Student: The site on this target, tubulin-specific chaperone A from Tremellomycetes, has a glutamate sitting in a loop between helices. What does our 91-residue minibinder place around it?

The target sequence is MPDETSQTLRQLKIKTGVVKRLHKEESSYIQEVEDQQKVVEKLKADGADGADIRAAERVLKDSEMMVPRTRRSLEEAFQALEDLVNALGSDESIAGTQEFREAFSQLQQVEVDWKTDGN

The starting binder is MSEEEKEELAQAIEAIFYFRFYLKIKRLHAEGKLTEKTAYEAYLKEGRELIARQFEANGVSPSIREKLGREILARLEPIMKEVVAHVLKDS

Structure prediction before any mutation:
């Protein structure tokens, strides 16, 4: 098909966007957990009503559950993009495109953040 | 070959080089062979070979290959340094 390269570049762009969005979402949920931990701690320190503390703890638990769920989705999207990048890297007509460069750069950004998080 | 066409080709070569050279440097590092000397030797070899392949694939006139090749190879050198720094930092 004359548009096979176009479709390939579209797939790179789509999968890069998915990885980028999930990476940002994971960071946002991690921050939300940290913020909500402080809310719970303050309520307890202030002697708030038990119902208010339990409600805040439920919000914290919901946020905590989103982190590993988002991480699993990110790992799946990362693997899909990485597989595509590795399959296409020997095709210099693709590897020379901006779409390919952006895909590879996004993979590198996620890997760096994962190693930093593991420290 | 227009100046715009030269710039587009240079950018394509830079993108290909970044990906392929990154893989090469990661391999050298994993084998315990990454040094300033081996990185520079790899850059010259991989860069010159890539430029030659791309000039052939794009029908670049032989009369401009020497000058354009030197210009593009020089543009790859900061990419080589960036890649080496990333691989060492990532390890």
């Amino acid at each position: 098909m004359p548009d096979e390269t176009s479709q390939t570049l579209r797939q790179l762009k789509i999968k890069t966007g998915v990885v980028k969005r999930l990476h940002k979402e994971e960071s946002s949920y991690i921050q939300e957990v940290e913020d909500q931990q402080k809310v719970v701690e303050k309520l307890k320190a202030d002697g708030a009503d038990g119902a208010d503390i339990r409600a805040a703890e439920r919000v914290l638990k919901d946020s905590e559950m989103m982190v590993p769920r988002t991480r699993r989705s990110l790992e799946e999207a990362f693997q899909a993009l990485e597989d595509l990048v590795n399959a296409l890297g020997s095709d210099e007509s693709i590897a020379g495109t901006q779409e390919f460069r952006e895909a590879f750069s996004q993979l590198q950004q996620v890997e760096v953040d994962w190693k930093t998080d593991g420290n | 070959m227009s100046e715009e066409e030269k710039e587009e080709l240079a950018q394509a070569i830079e993108a290909i080089f970044y990906f392929r050279f990154y893989l090469k440097i990661k391999r050298l590092h994993a084998e315990g062979k990454l040094t300033e000397k081996t990185a520079y030797e790899a850059y010259l070899k991989e860069g010159r070979e890539l430029i030659a392949r791309q000039f052939e694939a794009n029908g670049v006139s032989p009369s401009i290959r020497e000058k354009l090749g030197r210009e593009i190879l020089a543009r790859l050198e900061p990419i080589m340094k960036e890649v080496v720094a990333h691989v060492l930092k990532d390890s």

Tutor: That glutamate is the target's E92. All the structures and outcomes here are computed, so the effect of each swap is a prediction rather than a measurement. The binder's R20 and R53 form salt bridges with E92, and its Q54 adds a hydrogen bond. Along the binder's first helix, A12, A15 and I16 lie against the loop around the target's G96, while Y18, F19 and Y22 meet the target's F104.

Student: Suppose someone swaps in R53N, on the binder's second helix. Would that be an upgrade for binding?

Tutor: No, it is predicted to be a large downgrade. Arginine reaches the target's E92 with a long, positively charged side chain, whereas asparagine is short and neutral. The variant has no reliable placement on the target, plausibly because that salt bridge is gone. R53 stays.

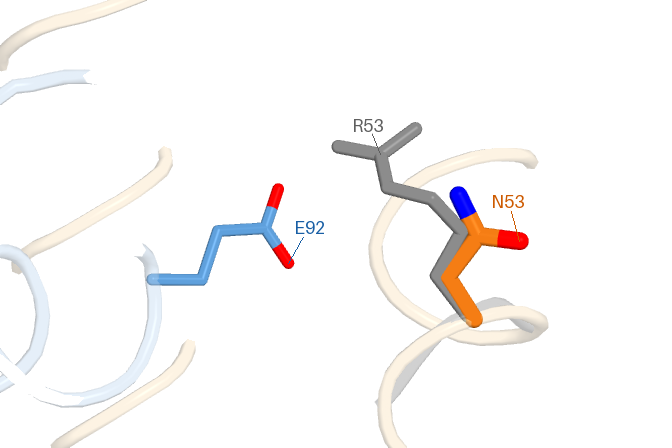
R53N near the target's E92, with the variant laid onto the earlier pose, the old side chain in gray, the new one in orange and the target's residue in blue. Here and below, any dashes link polar atoms that lie close in one sampled model; the text counts only contacts that most of the models share.

Student: Tell me if Y18A, on the first helix, compromises binding.

Tutor: It doesn't; it greatly strengthens predicted binding. The tyrosine rests against the target's F104 and Q108 and hydrogen-bonds to Q108, while alanine only grazes F104. Elsewhere, though, the binder's H86 gains a hydrogen bond to the target's E111. Perhaps removing the tyrosine lets the third helix settle more favorably, so a residue with good contacts can still carry a cost. This variant becomes the best design so far.

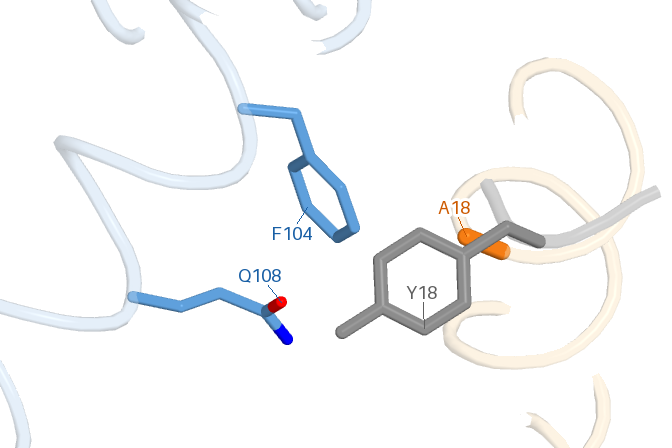
Y18A beside the target's F104 and Q108.

Student: Does L50M, on the second helix, make this binder stickier to the target?

Tutor: No, it is predicted to be far less sticky. Leucine only brushes the target's E92, yet with methionine no convincing bound arrangement emerges. So faint a contact doesn't explain the loss, although leucine may help hold the binder's own helices in place. L50 is kept.

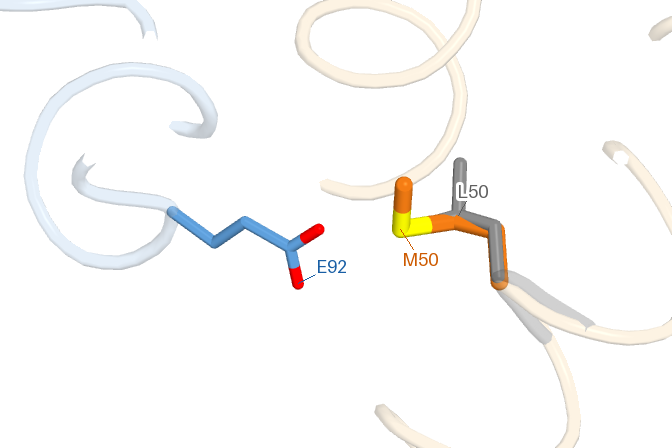
L50M laid onto the earlier pose, near the target's E92.

Student: Suppose A15N goes into the first helix. Is that an upgrade?

Tutor: Yes, a predicted upgrade. Alanine simply sits against the target's G96 and R101. Asparagine keeps that packing and adds hydrogen bonds to R101 and to the backbone of G96 and T97. An amide can both donate and accept hydrogen bonds, which probably suits a loop with exposed backbone. The binder's E14 loses its salt bridge with R101, while its A18 now rests against that arginine. A15N joins Y18A in the best design so far.

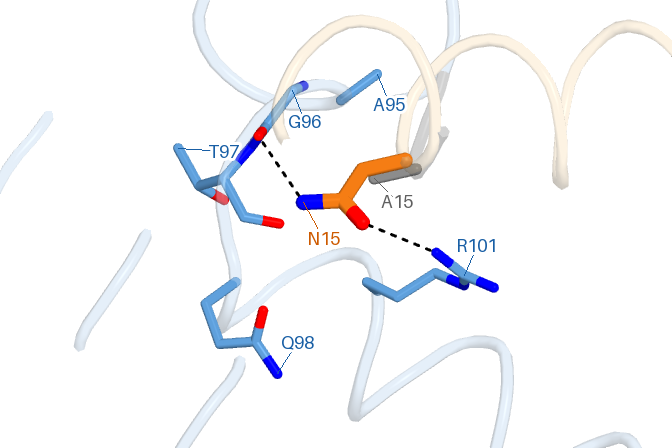
A15N with the target's A95, G96, T97, Q98 and R101.

Student: Tell me if E14D, next door, compromises binding.

Tutor: No, predicted binding is intact and about the same. The binder's E14 now makes only glancing contact with the target's R101, and the shorter aspartate does likewise with the same charge. With nothing gained, E14 stays.

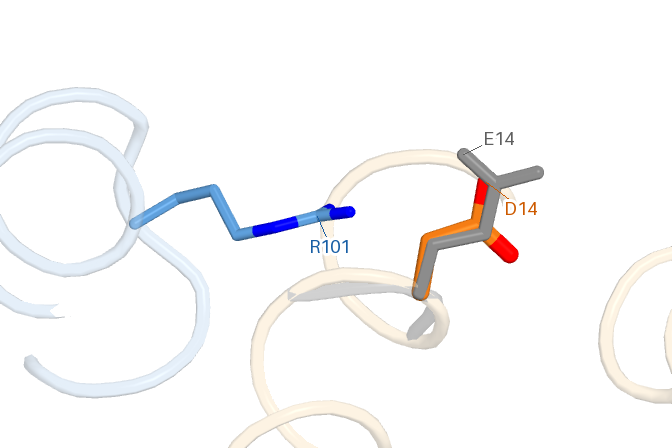
E14D beside the target's R101.

Student: Does K89E, on the third helix, make the binder stickier?

Tutor: No, about equally sticky in the prediction. Lysine skims the target's V112, and glutamate skims its K115 instead. Opposite charges might be expected to pair up, but no salt bridge appears, and the swap is left behind.

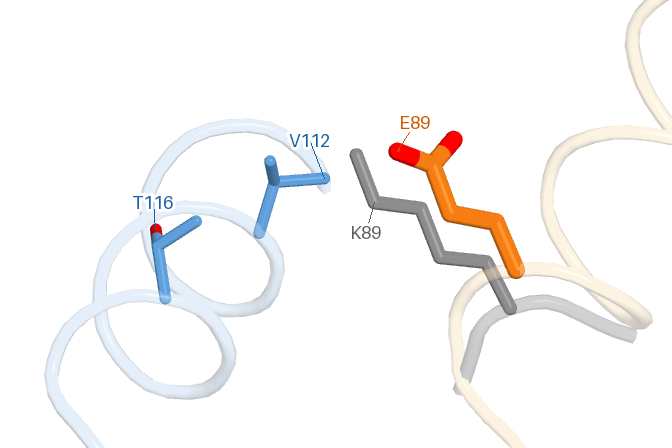
K89E with the target's V112 and T116.

Student: Suppose someone tries R53Q. Would that be an upgrade?

Tutor: No, a steep computed downgrade, with no dependable docking onto the target. Glutamine is longer than asparagine but still cannot form a salt bridge with the target's E92. Both neutral amides fare badly, which suggests that this position needs arginine's charge, its reach, or both.

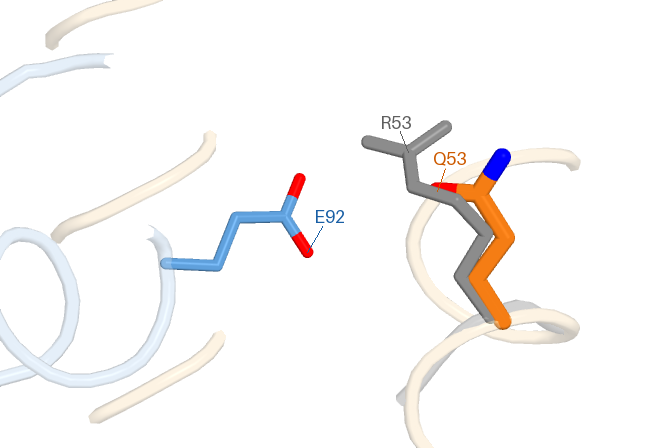
R53Q laid onto the earlier pose, near the target's E92.

Student: Tell me if F19I, on the first helix, compromises binding.

Tutor: Yes, predicted binding is badly compromised. Phenylalanine nestles among the target's V85, G89, F100 and F104, a hydrophobic patch with aromatic rings of its own. With isoleucine, the binder's position becomes uncertain. Isoleucine is also hydrophobic, but it is shorter and branches near the backbone, so it probably cannot fill the space as a flat ring does.

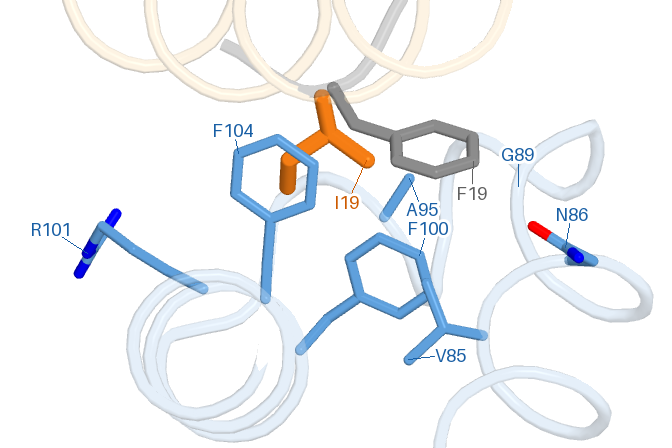
F19I among target residues including V85, G89, F100 and F104.

Student: Does I16L, a turn away, make the binder stickier?

Tutor: No, it is expected to be much less sticky. Isoleucine fits against the target's E92, A95 and G96, and the leucine variant finds no clear way to sit on the target. The side chains have the same atoms and differ only in branching, so exact shape seems to matter against this loop.

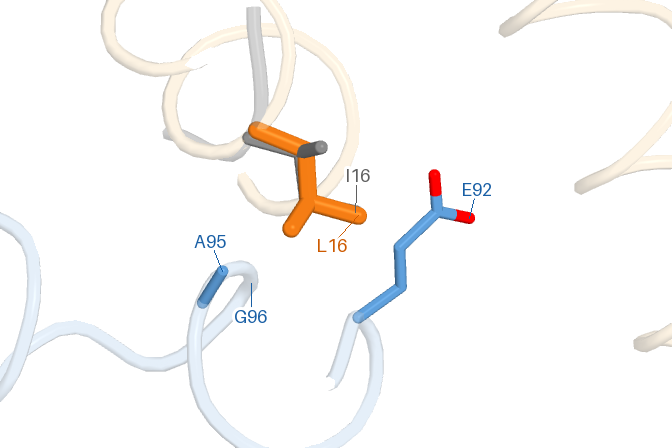
I16L laid onto the earlier pose, with the target's E92, A95 and G96.

Student: Suppose the swap is I16K instead. Is that an upgrade?

Tutor: No, another large predicted downgrade, again without a trustworthy bound arrangement. Lysine could in principle pair with the target's E92, but it puts a flexible, charged chain where a compact hydrophobic one covers the loop. Taken with leucine, this points to a need for isoleucine's particular fit. I16 stays.

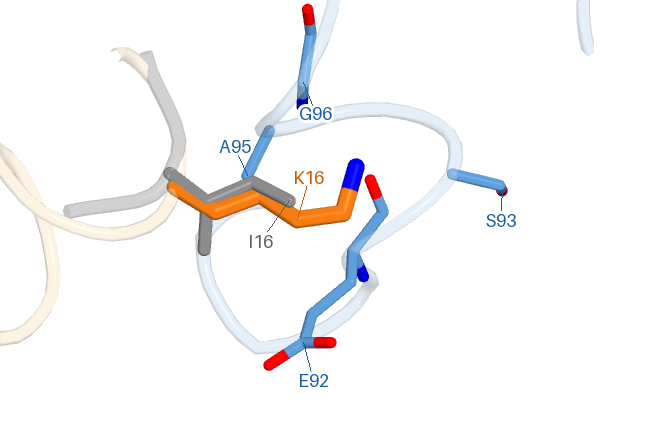
I16K laid onto the earlier pose, with the target's E92, S93, A95 and G96.

Student: Tell me if N15T compromises binding.

Tutor: Yes, modelled binding is severely compromised. Threonine still lies against the target's G96 and R101 and hydrogen-bonds to R101, but the bonds to the backbone of G96 and T97 disappear. The binder's A18 also loses its packing against R101. Being polar is apparently not enough, and asparagine's longer amide may be what reaches the loop backbone. N15 is kept.

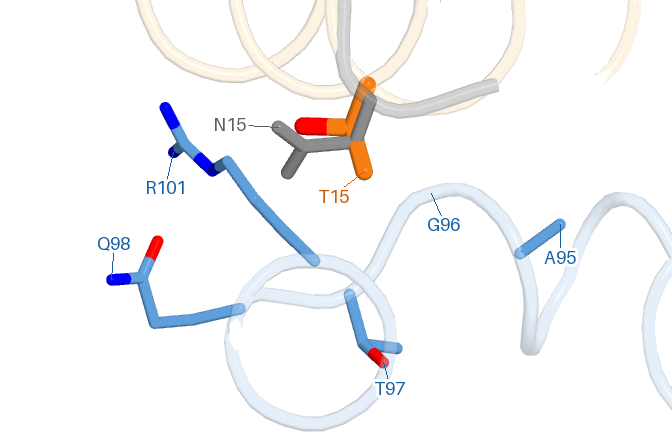
N15T with the target's A95, G96, T97, Q98 and R101.

Student: Does L50N make the binder stickier?

Tutor: No, far less sticky by prediction, and its placement is unresolved. As with methionine, leucine's light touch on the target's E92 doesn't account for this. A flexible hydrophobic replacement and a small polar one both do poorly, consistent with leucine supporting the binder's own fold.

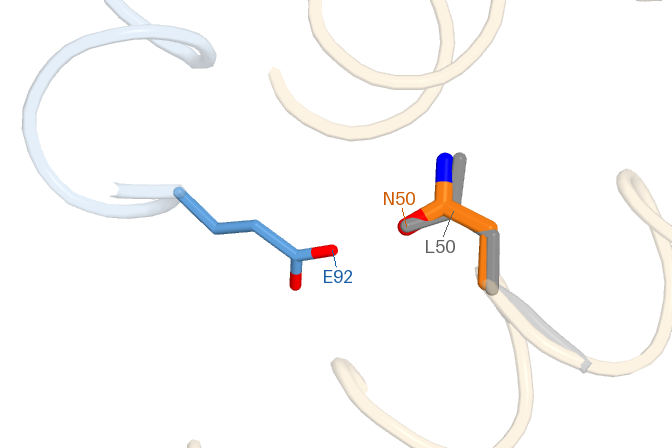
L50N laid onto the earlier pose, near the target's E92.

Student: Suppose someone swaps in F19M. Would that be an upgrade?

Tutor: No, a major downgrade in predicted binding. Methionine still meets the target's G89, F100 and F104, but loses V85. The binder's R20 gains a hydrogen bond to the backbone of the target's G89, and its H86 settles against the target's V112, yet these don't compensate. Together with isoleucine, this suggests that the patch prefers the breadth of an aromatic ring. F19 stays.

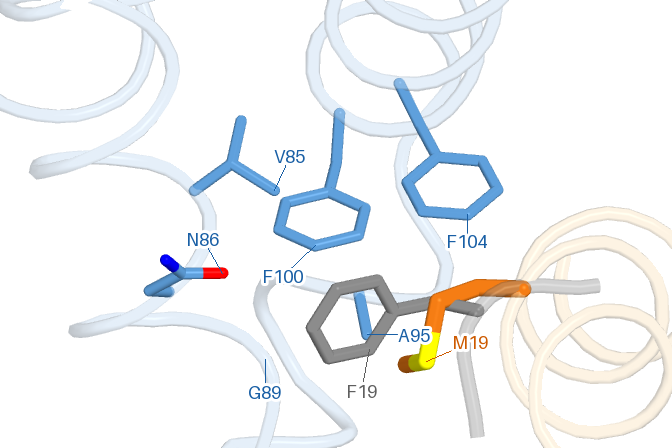
F19M among target residues including V85, G89, F100 and F104.

Student: Tell me if E77K, on the third helix, compromises binding.

Tutor: No, computed binding is essentially unchanged. Neither glutamate nor lysine makes lasting contact with the target from here, which is probably why reversing the charge matters so little. The swap is not carried forward.

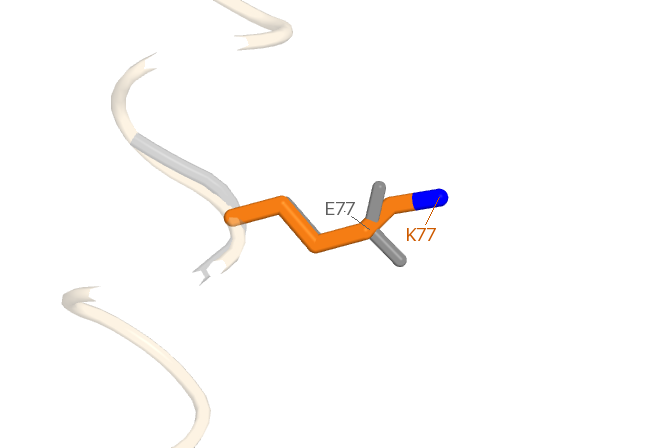
E77K, with no target residue close enough to be drawn.

Student: Does D90V, near the end of that helix, make the binder stickier?

Tutor: Yes, it is predicted to be stickier. In the starting design D90 forms a salt bridge with the target's K115, but in the best design so far it sits near the target's E111, another negative charge. Valine lies against E111 and V112, and the binder's K89 now also rests on V112. The gain plausibly comes from both relieving repulsion and adding nonpolar contact. D90V is carried forward with Y18A and A15N.

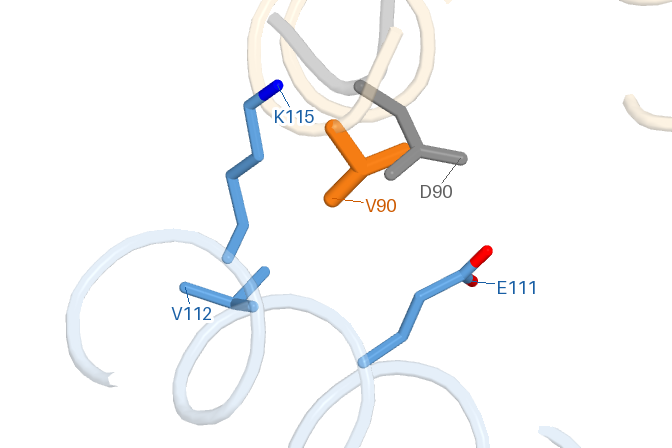
D90V with the target's E111, V112 and K115.

Student: Suppose A18W goes into the first helix. Would that be an upgrade?

Tutor: No, more of a wash in the prediction. Tryptophan leans on the target's R101 as alanine does, while the binder's N15 loses its hydrogen bond to R101. Since such a large ring is tolerated in this design, bulk alone is unlikely to explain the earlier gain from replacing tyrosine. A18 stays.

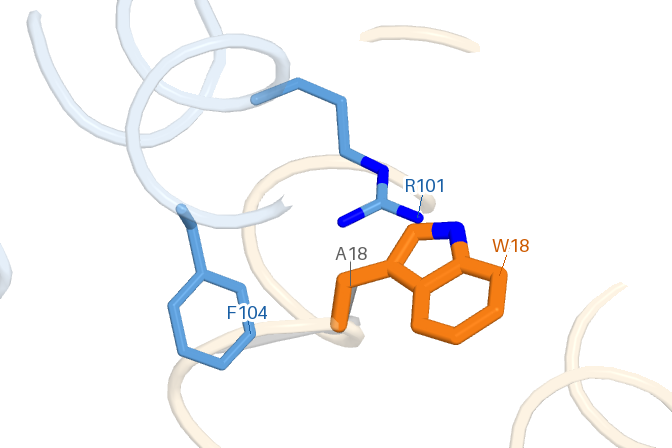
A18W beside the target's R101 and F104.

Student: Which design comes out best overall?

Tutor: The one carrying A15N, Y18A and D90V. It is predicted to bind far better than the start, and its interface is modelled with confidence.

Its sequence is MSEEEKEELAQAIENIFAFRFYLKIKRLHAEGKLTEKTAYEAYLKEGRELIARQFEANGVSPSIREKLGREILARLEPIMKEVVAHVLKVS

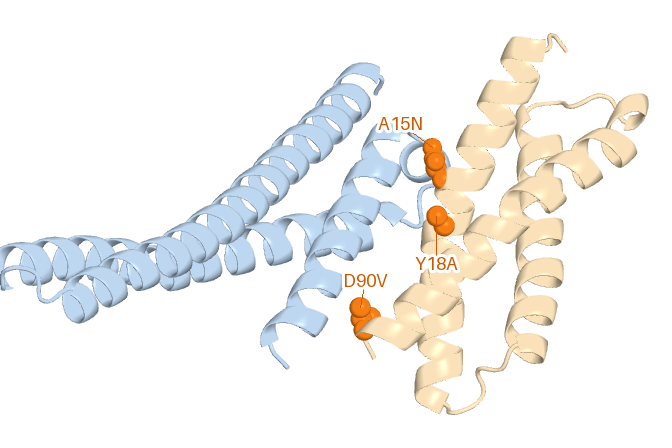
The whole final complex, with the target in pale blue, the binder in pale orange and the side chains that differ from the start as orange spheres.

Student: So what does this target want from a binder?

Tutor: The predictions favor a first helix that fits closely, with phenylalanine at 19 in the target's hydrophobic patch, isoleucine at 16 against its loop, and asparagine at 15 bonding to that loop's backbone. Around the target's E92, they favor arginine at binder position 53, accompanied by R20 and Q54, which no variant tests. They also favor leucine at 50, despite its scant contact, and a nonpolar valine at 90 facing the target's E111 and V112.

Binder position 18 accepts alanine or tryptophan, and the swaps tried at 14, 77 and 89 make little difference. The predictions argue against tyrosine at 18, a negative charge beside the target's E111, and neutral amides at binder position 53. They also warn against treating similar side chains as interchangeable at 15, 16, 19 and 50, where even modest changes of shape carry a large predicted cost.